Designing a minibinder against a type I restriction enzyme R protein domain

Our target is a protein from Muribaculaceae that contains the N-terminal domain of a type I restriction enzyme R protein. The site is a largely hydrophobic surface formed by strands, loops and helices, with charged residues around it.

Here is the target: MNTYNKIWKNISRQLKYAKNSPQETDYQSAIYEIITDSDYLGWPSDRVKREYPVQMGSIKKSDIVLLDSDLSPLIAIEVKLSNSASNGIEQLGSYMDRCEPRLVFGITIKDSFNLFYDENTGRSIHSIKDAAITASIDNPSDIDGIKLVELLYFQNFDVDILKAFCGERLTALLQ

And here is our starting binder, 65 residues in three helices: MSESQQEIFEFLATEYERAKENGFEEIAEQFEKALKGLERAKSEDKYAAIAQFYLLRIFDIIERQ

Predicted starting complex, target first:
Amino acid sequence: MNTYNKIWKNISRQLKYAKNSPQETDYQSAIYEIITDSDYLGWPSDRVKREYPVQMGSIKKSDIVLLDSDLSPLIAIEVKLSNSASNGIEQLGSYMDRCEPRLVFGITIKDSFNLFYDENTGRSIHSIKDAAITASIDNPSDIDGIKLVELLYFQNFDVDILKAFCGERLTALLQ
Amino acid sequence: MSESQQEIFEFLATEYERAKENGFEEIAEQFEKALKGLERAKSEDKYAAIAQFYLLRIFDIIERQ
């Protein structure tokens, strides 16, 4: 079992209960902790903002935004409780398209952790079937959850790690 | 592009050509999409995120075969 398997299993355990919290801000806080905890996704706290305004001075805010090294928006995250009437997908698409800079990555989190990649910066995001990766929070062994952890693990934004991991594997396959 | 970005781009371009030469069309398509997306990325983190996203997709295709 690799490190990402263990991390996804622990994320599933934490969020299985948090998605049923009495207040959505409790679920948002649980997700923020998973993003910033070095035993989980390991993002530095100054790279993760809560209630991030879509535009300067805007009342509309993304629940959580991951920032790049220039402290510009990189990934927007929308959180909904399991019992919410909304899945947050239309809201996410709107935030991606209105952010400065506009975003090609977005995440909704409700009963599943859903990653969207959209070259049209949110304009092609209409339903869960538009997600590139979907992992069930109730499934601690979800293979797609493990892939999401690998994608979002902060240390994997290192070019040398990416080259070594994928290059060796691709070379062996494409022989 | 920064030196790190150039290294990622050159790696992906090399693997794209290898995939084409070996007839792995679905894999080559993902490499091509990655290279096009990376040409527009302005920050190192966005560059790395796009590259990692496509590499994970390529890995998934390989696992199915």

Every structure and every change in binding we discuss comes from computation, not measurement.

Initially, the binder's third helix makes most of the contacts. Its Phe53 lies against the target's Phe105, Leu115, Tyr117, Ala132 and Leu151, while its Asp45 and Asp60 form salt bridges with target Arg47 and Lys147. Each candidate is made from, and compared with, the best design so far, which we call the baseline. Substitutions are always in the binder.

1. We begin with isoleucine in place of Glu15 in the first helix and lysine in place of Leu56 in the third. The pair is predicted to be harmful. Ile15 rests on target Leu174, which the glutamate only grazed. Lys56 keeps leucine's contacts and adds a salt bridge to target Glu150, while binder Gln52 shifts its hydrogen bond from that residue's backbone to Asn156's. Partly burying a charge may cost more than the bridge repays, but we cannot separate the two substitutions.

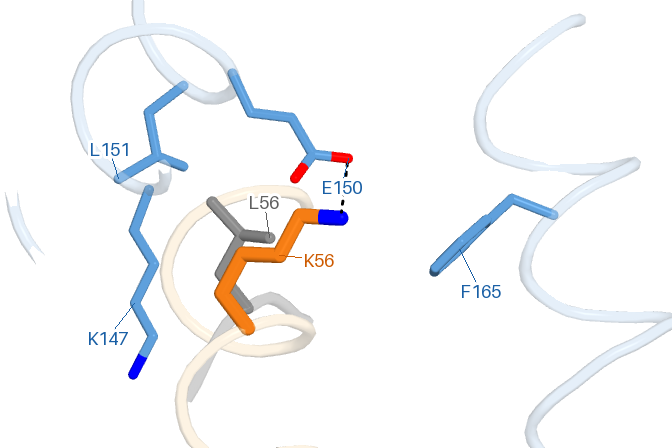
Lysine in place of Leu56 near Glu150 and Leu151, with the old side chain gray, the new one orange and target residues blue. In every panel, a dashed line is a polar contact in that particular model; the description keeps to bonds found in a majority of the models.

2. Serine in place of Phe53 and leucine in place of Ile62, both in the third helix, are strongly disfavored by the calculation. The binder can no longer be placed reliably. Ile62 touched only target Leu173, whereas Phe53 covered a hydrophobic cluster, so trading that ring for a small polar group is the likelier cause.

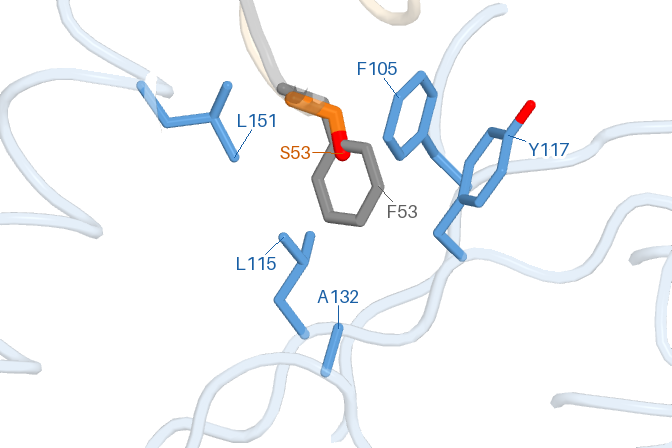
Serine in place of Phe53, overlaid on the baseline pose, with target Phe105, Leu115 and Tyr117.

3. With valine in place of Ala48 and threonine in place of Ile50, again in the third helix, the design is predicted to bind better. Alanine reached only target Phe157; valine also reaches Val159 and Leu162. Thr50 loosens isoleucine's contact with target Phe105, so the gain plausibly comes from valine filling hydrophobic space. Both enter the baseline.

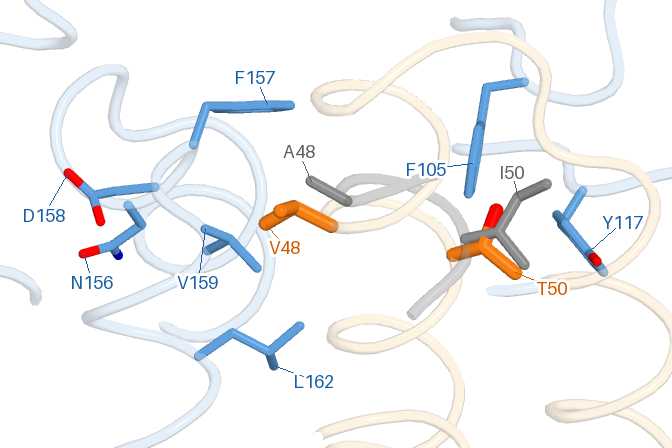
Valine in place of Ala48 and threonine in place of Ile50, with target Phe105, Phe157, Val159 and Leu162.

4. Next come phenylalanine in place of Gln5 in the first helix and aspartate in place of Ala51 in the third. The predicted effect is strongly negative, and no dependable bound structure emerges. Gln5 only brushed target Val159, but Ala51 sat against Leu162, a poor neighbor for a carboxylate. That points to the aspartate without clearing the phenylalanine.

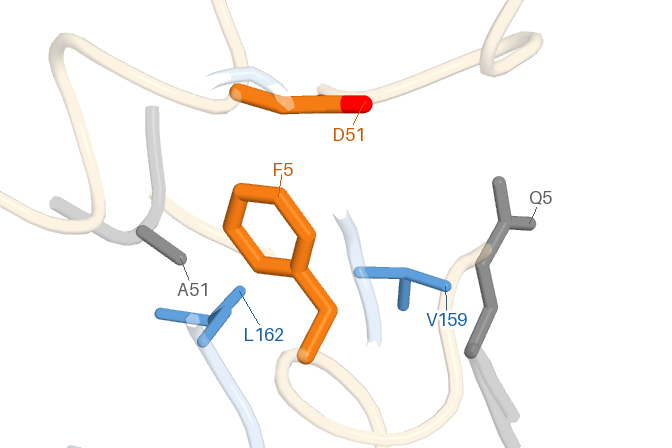
Aspartate in place of Ala51 and phenylalanine in place of Gln5, overlaid on the baseline pose, with target Val159 and Leu162.

5. Isoleucine in place of Leu12, in the first helix, is predicted to be harmless but no improvement, so the baseline stays. Leucine's faint contact with target Leu170 disappears and some third-helix packing shifts. That faint contact apparently matters little.

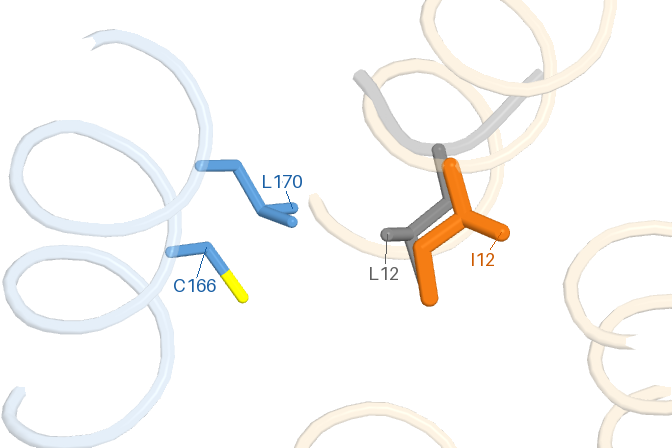
Isoleucine in place of Leu12, with target Cys166 and Leu170.

6. Further along that helix, histidine in place of Arg18 is computed to be favorable, and we keep it. Arginine lay against target Leu174, while the shorter, mostly neutral histidine hardly reaches it. The contacts do not explain this gain.

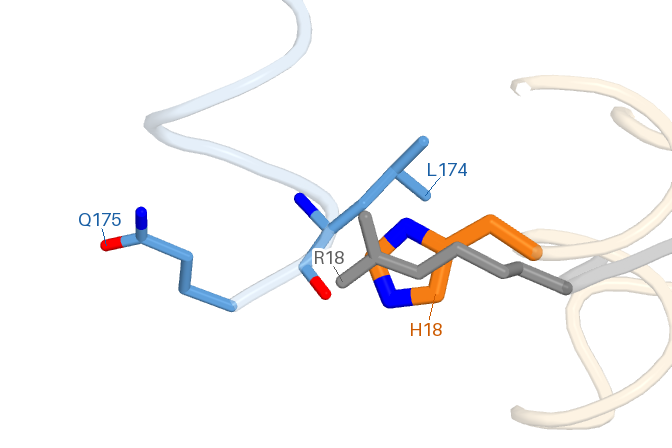
Histidine in place of Arg18, with target Leu174 and Gln175.

7. For alanine in place of Ile62, near the end of the third helix, the predicted effect is neutral. Alanine still meets target Leu173, suggesting that bulk is unnecessary here. The baseline keeps isoleucine.

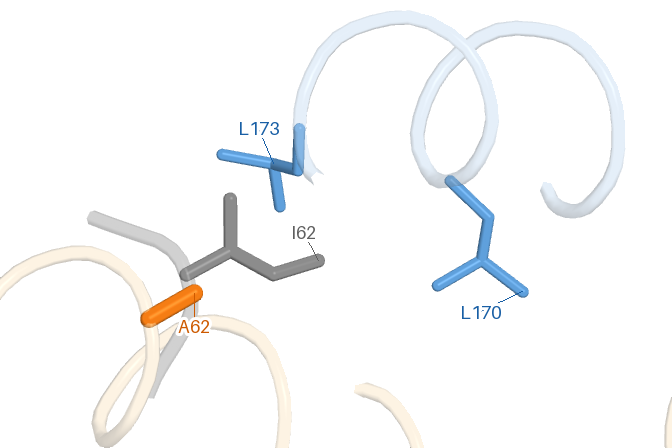
Alanine in place of Ile62, with target Leu170 and Leu173.

8. Now take threonine in place of Ser4 in the first helix, with glutamate in place of Asp45 and serine in place of Gln52 in the third. This candidate is favored by the calculation and becomes the baseline. Thr4 keeps target Val159 and adds Lys163. The longer Glu45 retains the bridge to target Arg47, reaches Leu74 and gains a hydrogen bond to Ser69, although it approaches the like-charged Asp68. Ser52 mostly withdraws from target Leu151. The credit belongs to the set.

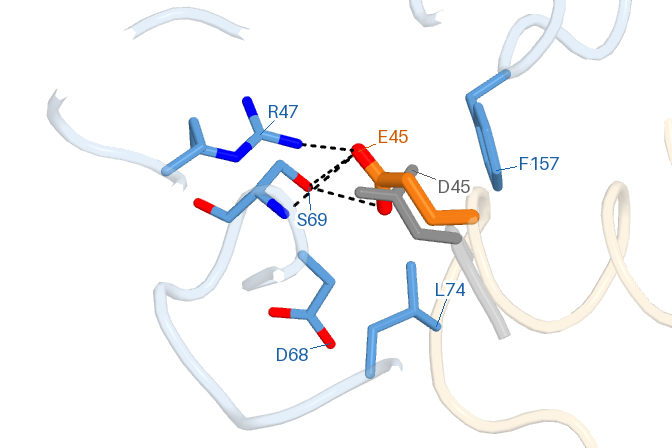
Glutamate in place of Asp45, with target Arg47, Asp68, Ser69 and Leu74.

9. Tyrosine in place of Lys33 in the second helix comes with leucine in place of Tyr47 and phenylalanine in place of Leu56 in the third. Together they are computed to be unfavorable. Position 33 only skims target Glu119 either way. Phe56 adds target Glu150 and Phe165 to its Leu151 contact, but binder Leu55 loses Phe165, and Leu47 gives up tyrosine's hold on target Leu162. The lost packing may outweigh the new.

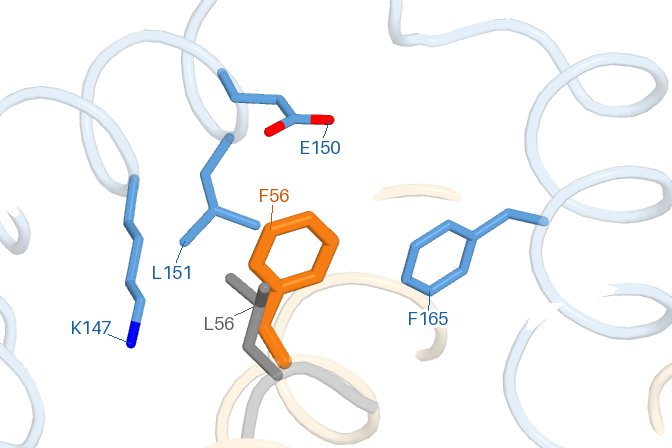
Phenylalanine in place of Leu56, with target Glu150, Leu151 and Phe165.

10. With glycine in place of Ala49, in the third helix, the design is predicted to bind far worse. Alanine's methyl group rested on target Phe105, and without it the binder's placement becomes uncertain. Glycine both removes packing and tends to destabilize helices, and either could account for the loss.

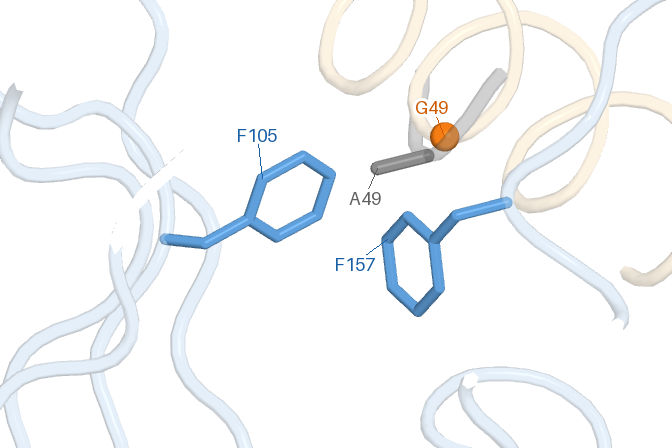
Glycine in place of Ala49, overlaid on the baseline pose, with target Phe105 and Phe157.

11. Valine in place of Ile58, on the same helix, is predicted to be very harmful. Yet isoleucine had no consistent target contact, and valine merely grazes target Leu170. Contacts shift on both other helices, so the binder's own packing may be disturbed, but the interface offers no clear explanation.

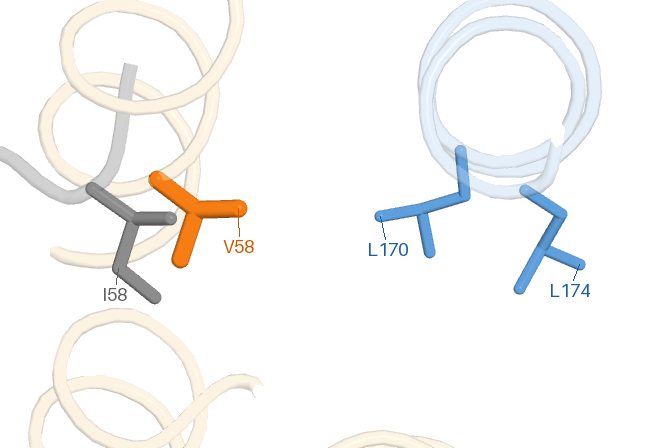
Valine in place of Ile58, with target Leu170 and Leu174.

12. Back in the first helix, leucine in place of Glu7 has a negative predicted effect. Glutamate formed a salt bridge with target Lys163, which the uncharged leucine scarcely touches. Since this substitution stands alone, the lost charge pair is a reasonable explanation.

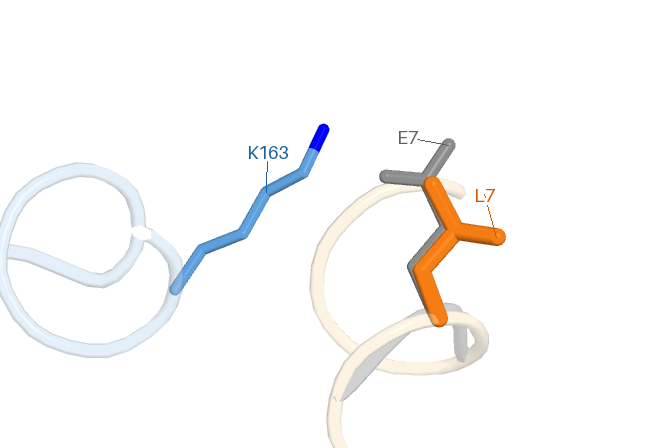
Leucine in place of Glu7, with target Lys163.

13. Proline in place of Thr50 and methionine in place of Leu55, both in the third helix, are computed to be highly unfavorable, leaving no trustworthy complex. Thr50 lightly touched target Phe105 and Tyr117, while Leu55 nestled against Phe165 and Leu170. Proline cannot donate a helical backbone hydrogen bond, making it our main suspect, though methionine may contribute.

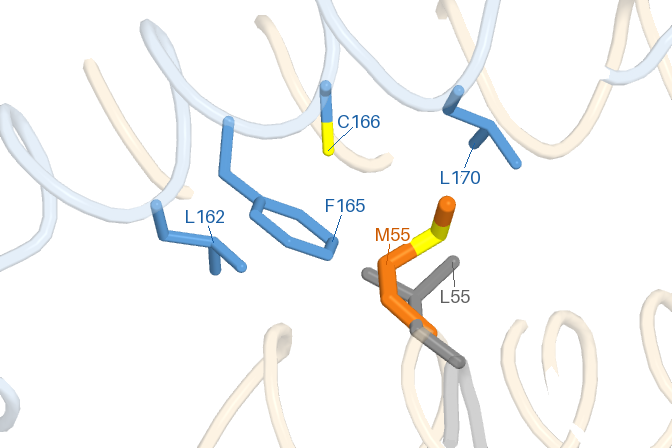
Methionine in place of Leu55, overlaid on the baseline pose, with target Phe165 and Leu170.

14. Aspartate in place of Glu45, with asparagine in place of Ser52, is predicted to make little difference, and the baseline stands. Asp45 loses a hydrogen bond to target Ser69 but preserves the Arg47 bridge. Asn52, like serine, makes only glancing contacts around target Leu151 and Leu162. Either acid seems acceptable at position 45.

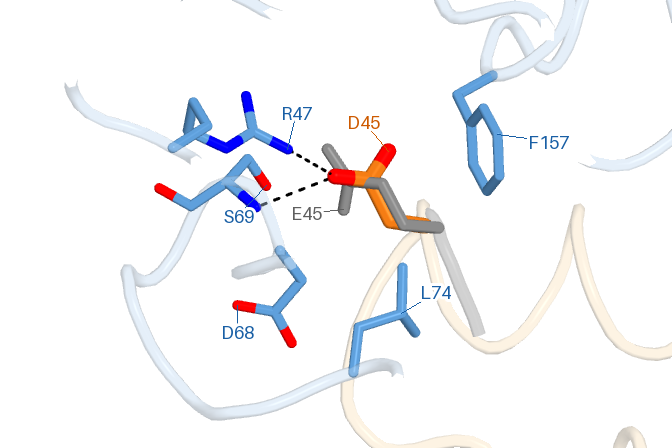
Aspartate in place of Glu45, with target Arg47, Asp68 and Ser69.

15. Consider tyrosine in place of Phe11 in the first helix and leucine in place of Arg57 in the third. The calculation strongly disfavors them and finds no convincing bound arrangement. Phe11 lay against target Cys166 and Leu170, where an added hydroxyl might be buried without a partner. Arg57 hardly touched target Ala132, but its replacement could matter too.

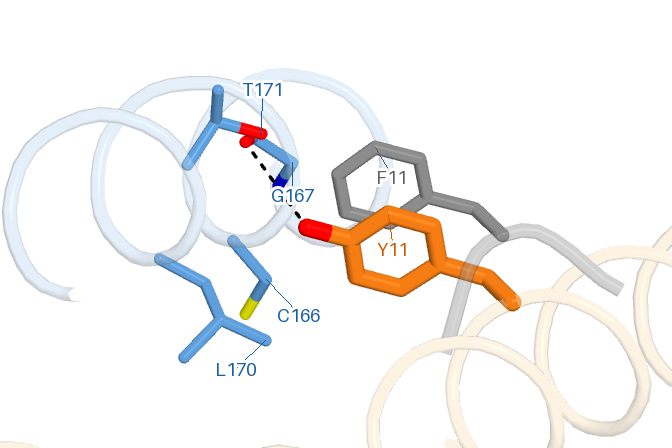
Tyrosine in place of Phe11, overlaid on the baseline pose, with target Cys166 and Leu170.

16. Valine in place of Glu15 and lysine in place of Asn22, both in the first helix, are predicted to be helpful and are kept. Glutamate met target Leu174; valine meets Leu173 too. Binder Phe11 and His18 also settle against Leu174, and His18 hydrogen-bonds to Leu173's backbone. Position 22 makes no lasting contact either way. A nonpolar residue at 15 plausibly suits these leucines, in which case Lys56 may have masked a benefit from isoleucine in candidate 1.

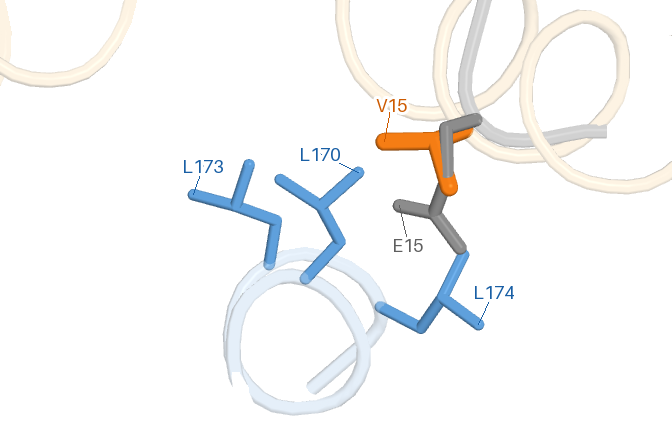
Valine in place of Glu15, with target Leu170, Leu173 and Leu174.

Candidate 16 is our best design overall, predicted to bind far better than the start, with a confidently modelled interface. It carries Thr4, Val15, His18, Lys22, Glu45, Val48, Thr50 and Ser52.

Here is its sequence: MSETQQEIFEFLATVYEHAKEKGFEEIAEQFEKALKGLERAKSEEKYVATASFYLLRIFDIIERQ

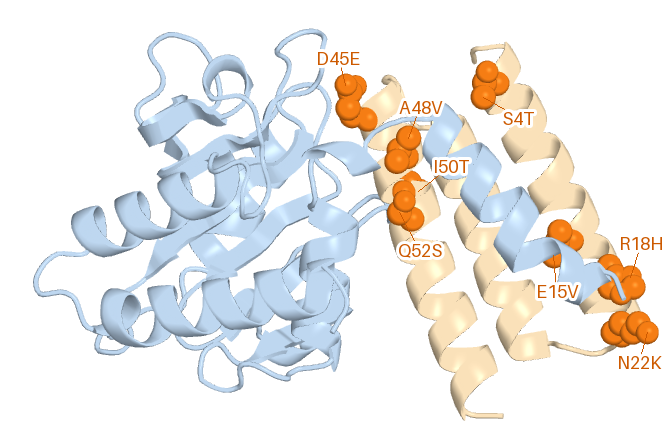
The final complex, with the target pale blue, the binder pale orange and side chains that differ from the start as orange spheres.

So what does this target want? The predictions favor a hydrophobic face on the binder's third helix: valine at 48 against target Phe157 and Val159, alanines at 49 and 51 against Phe105 and Leu162, an aromatic ring at 53 over the strands, and leucines at 55 and 56. On the first helix, they favor nonpolar Phe11 and Val15, along with His18, facing the target's Leu170, Leu173 and Leu174. Around this core, binder acids at 7, 45 and 60 pair with target Lys163, Arg47 and Lys147. Several of these preferences rest on grouped substitutions, and position 60 is never varied.

Positions 12 and 62 appear to allow some change. The clearest predicted penalties, from single substitutions, come with glycine at 49, valine at 58 and losing the acid at 7. With less certainty, the predictions also argue against proline in the third helix, charge at 51 or 56, and polar replacements for Phe11 or Phe53.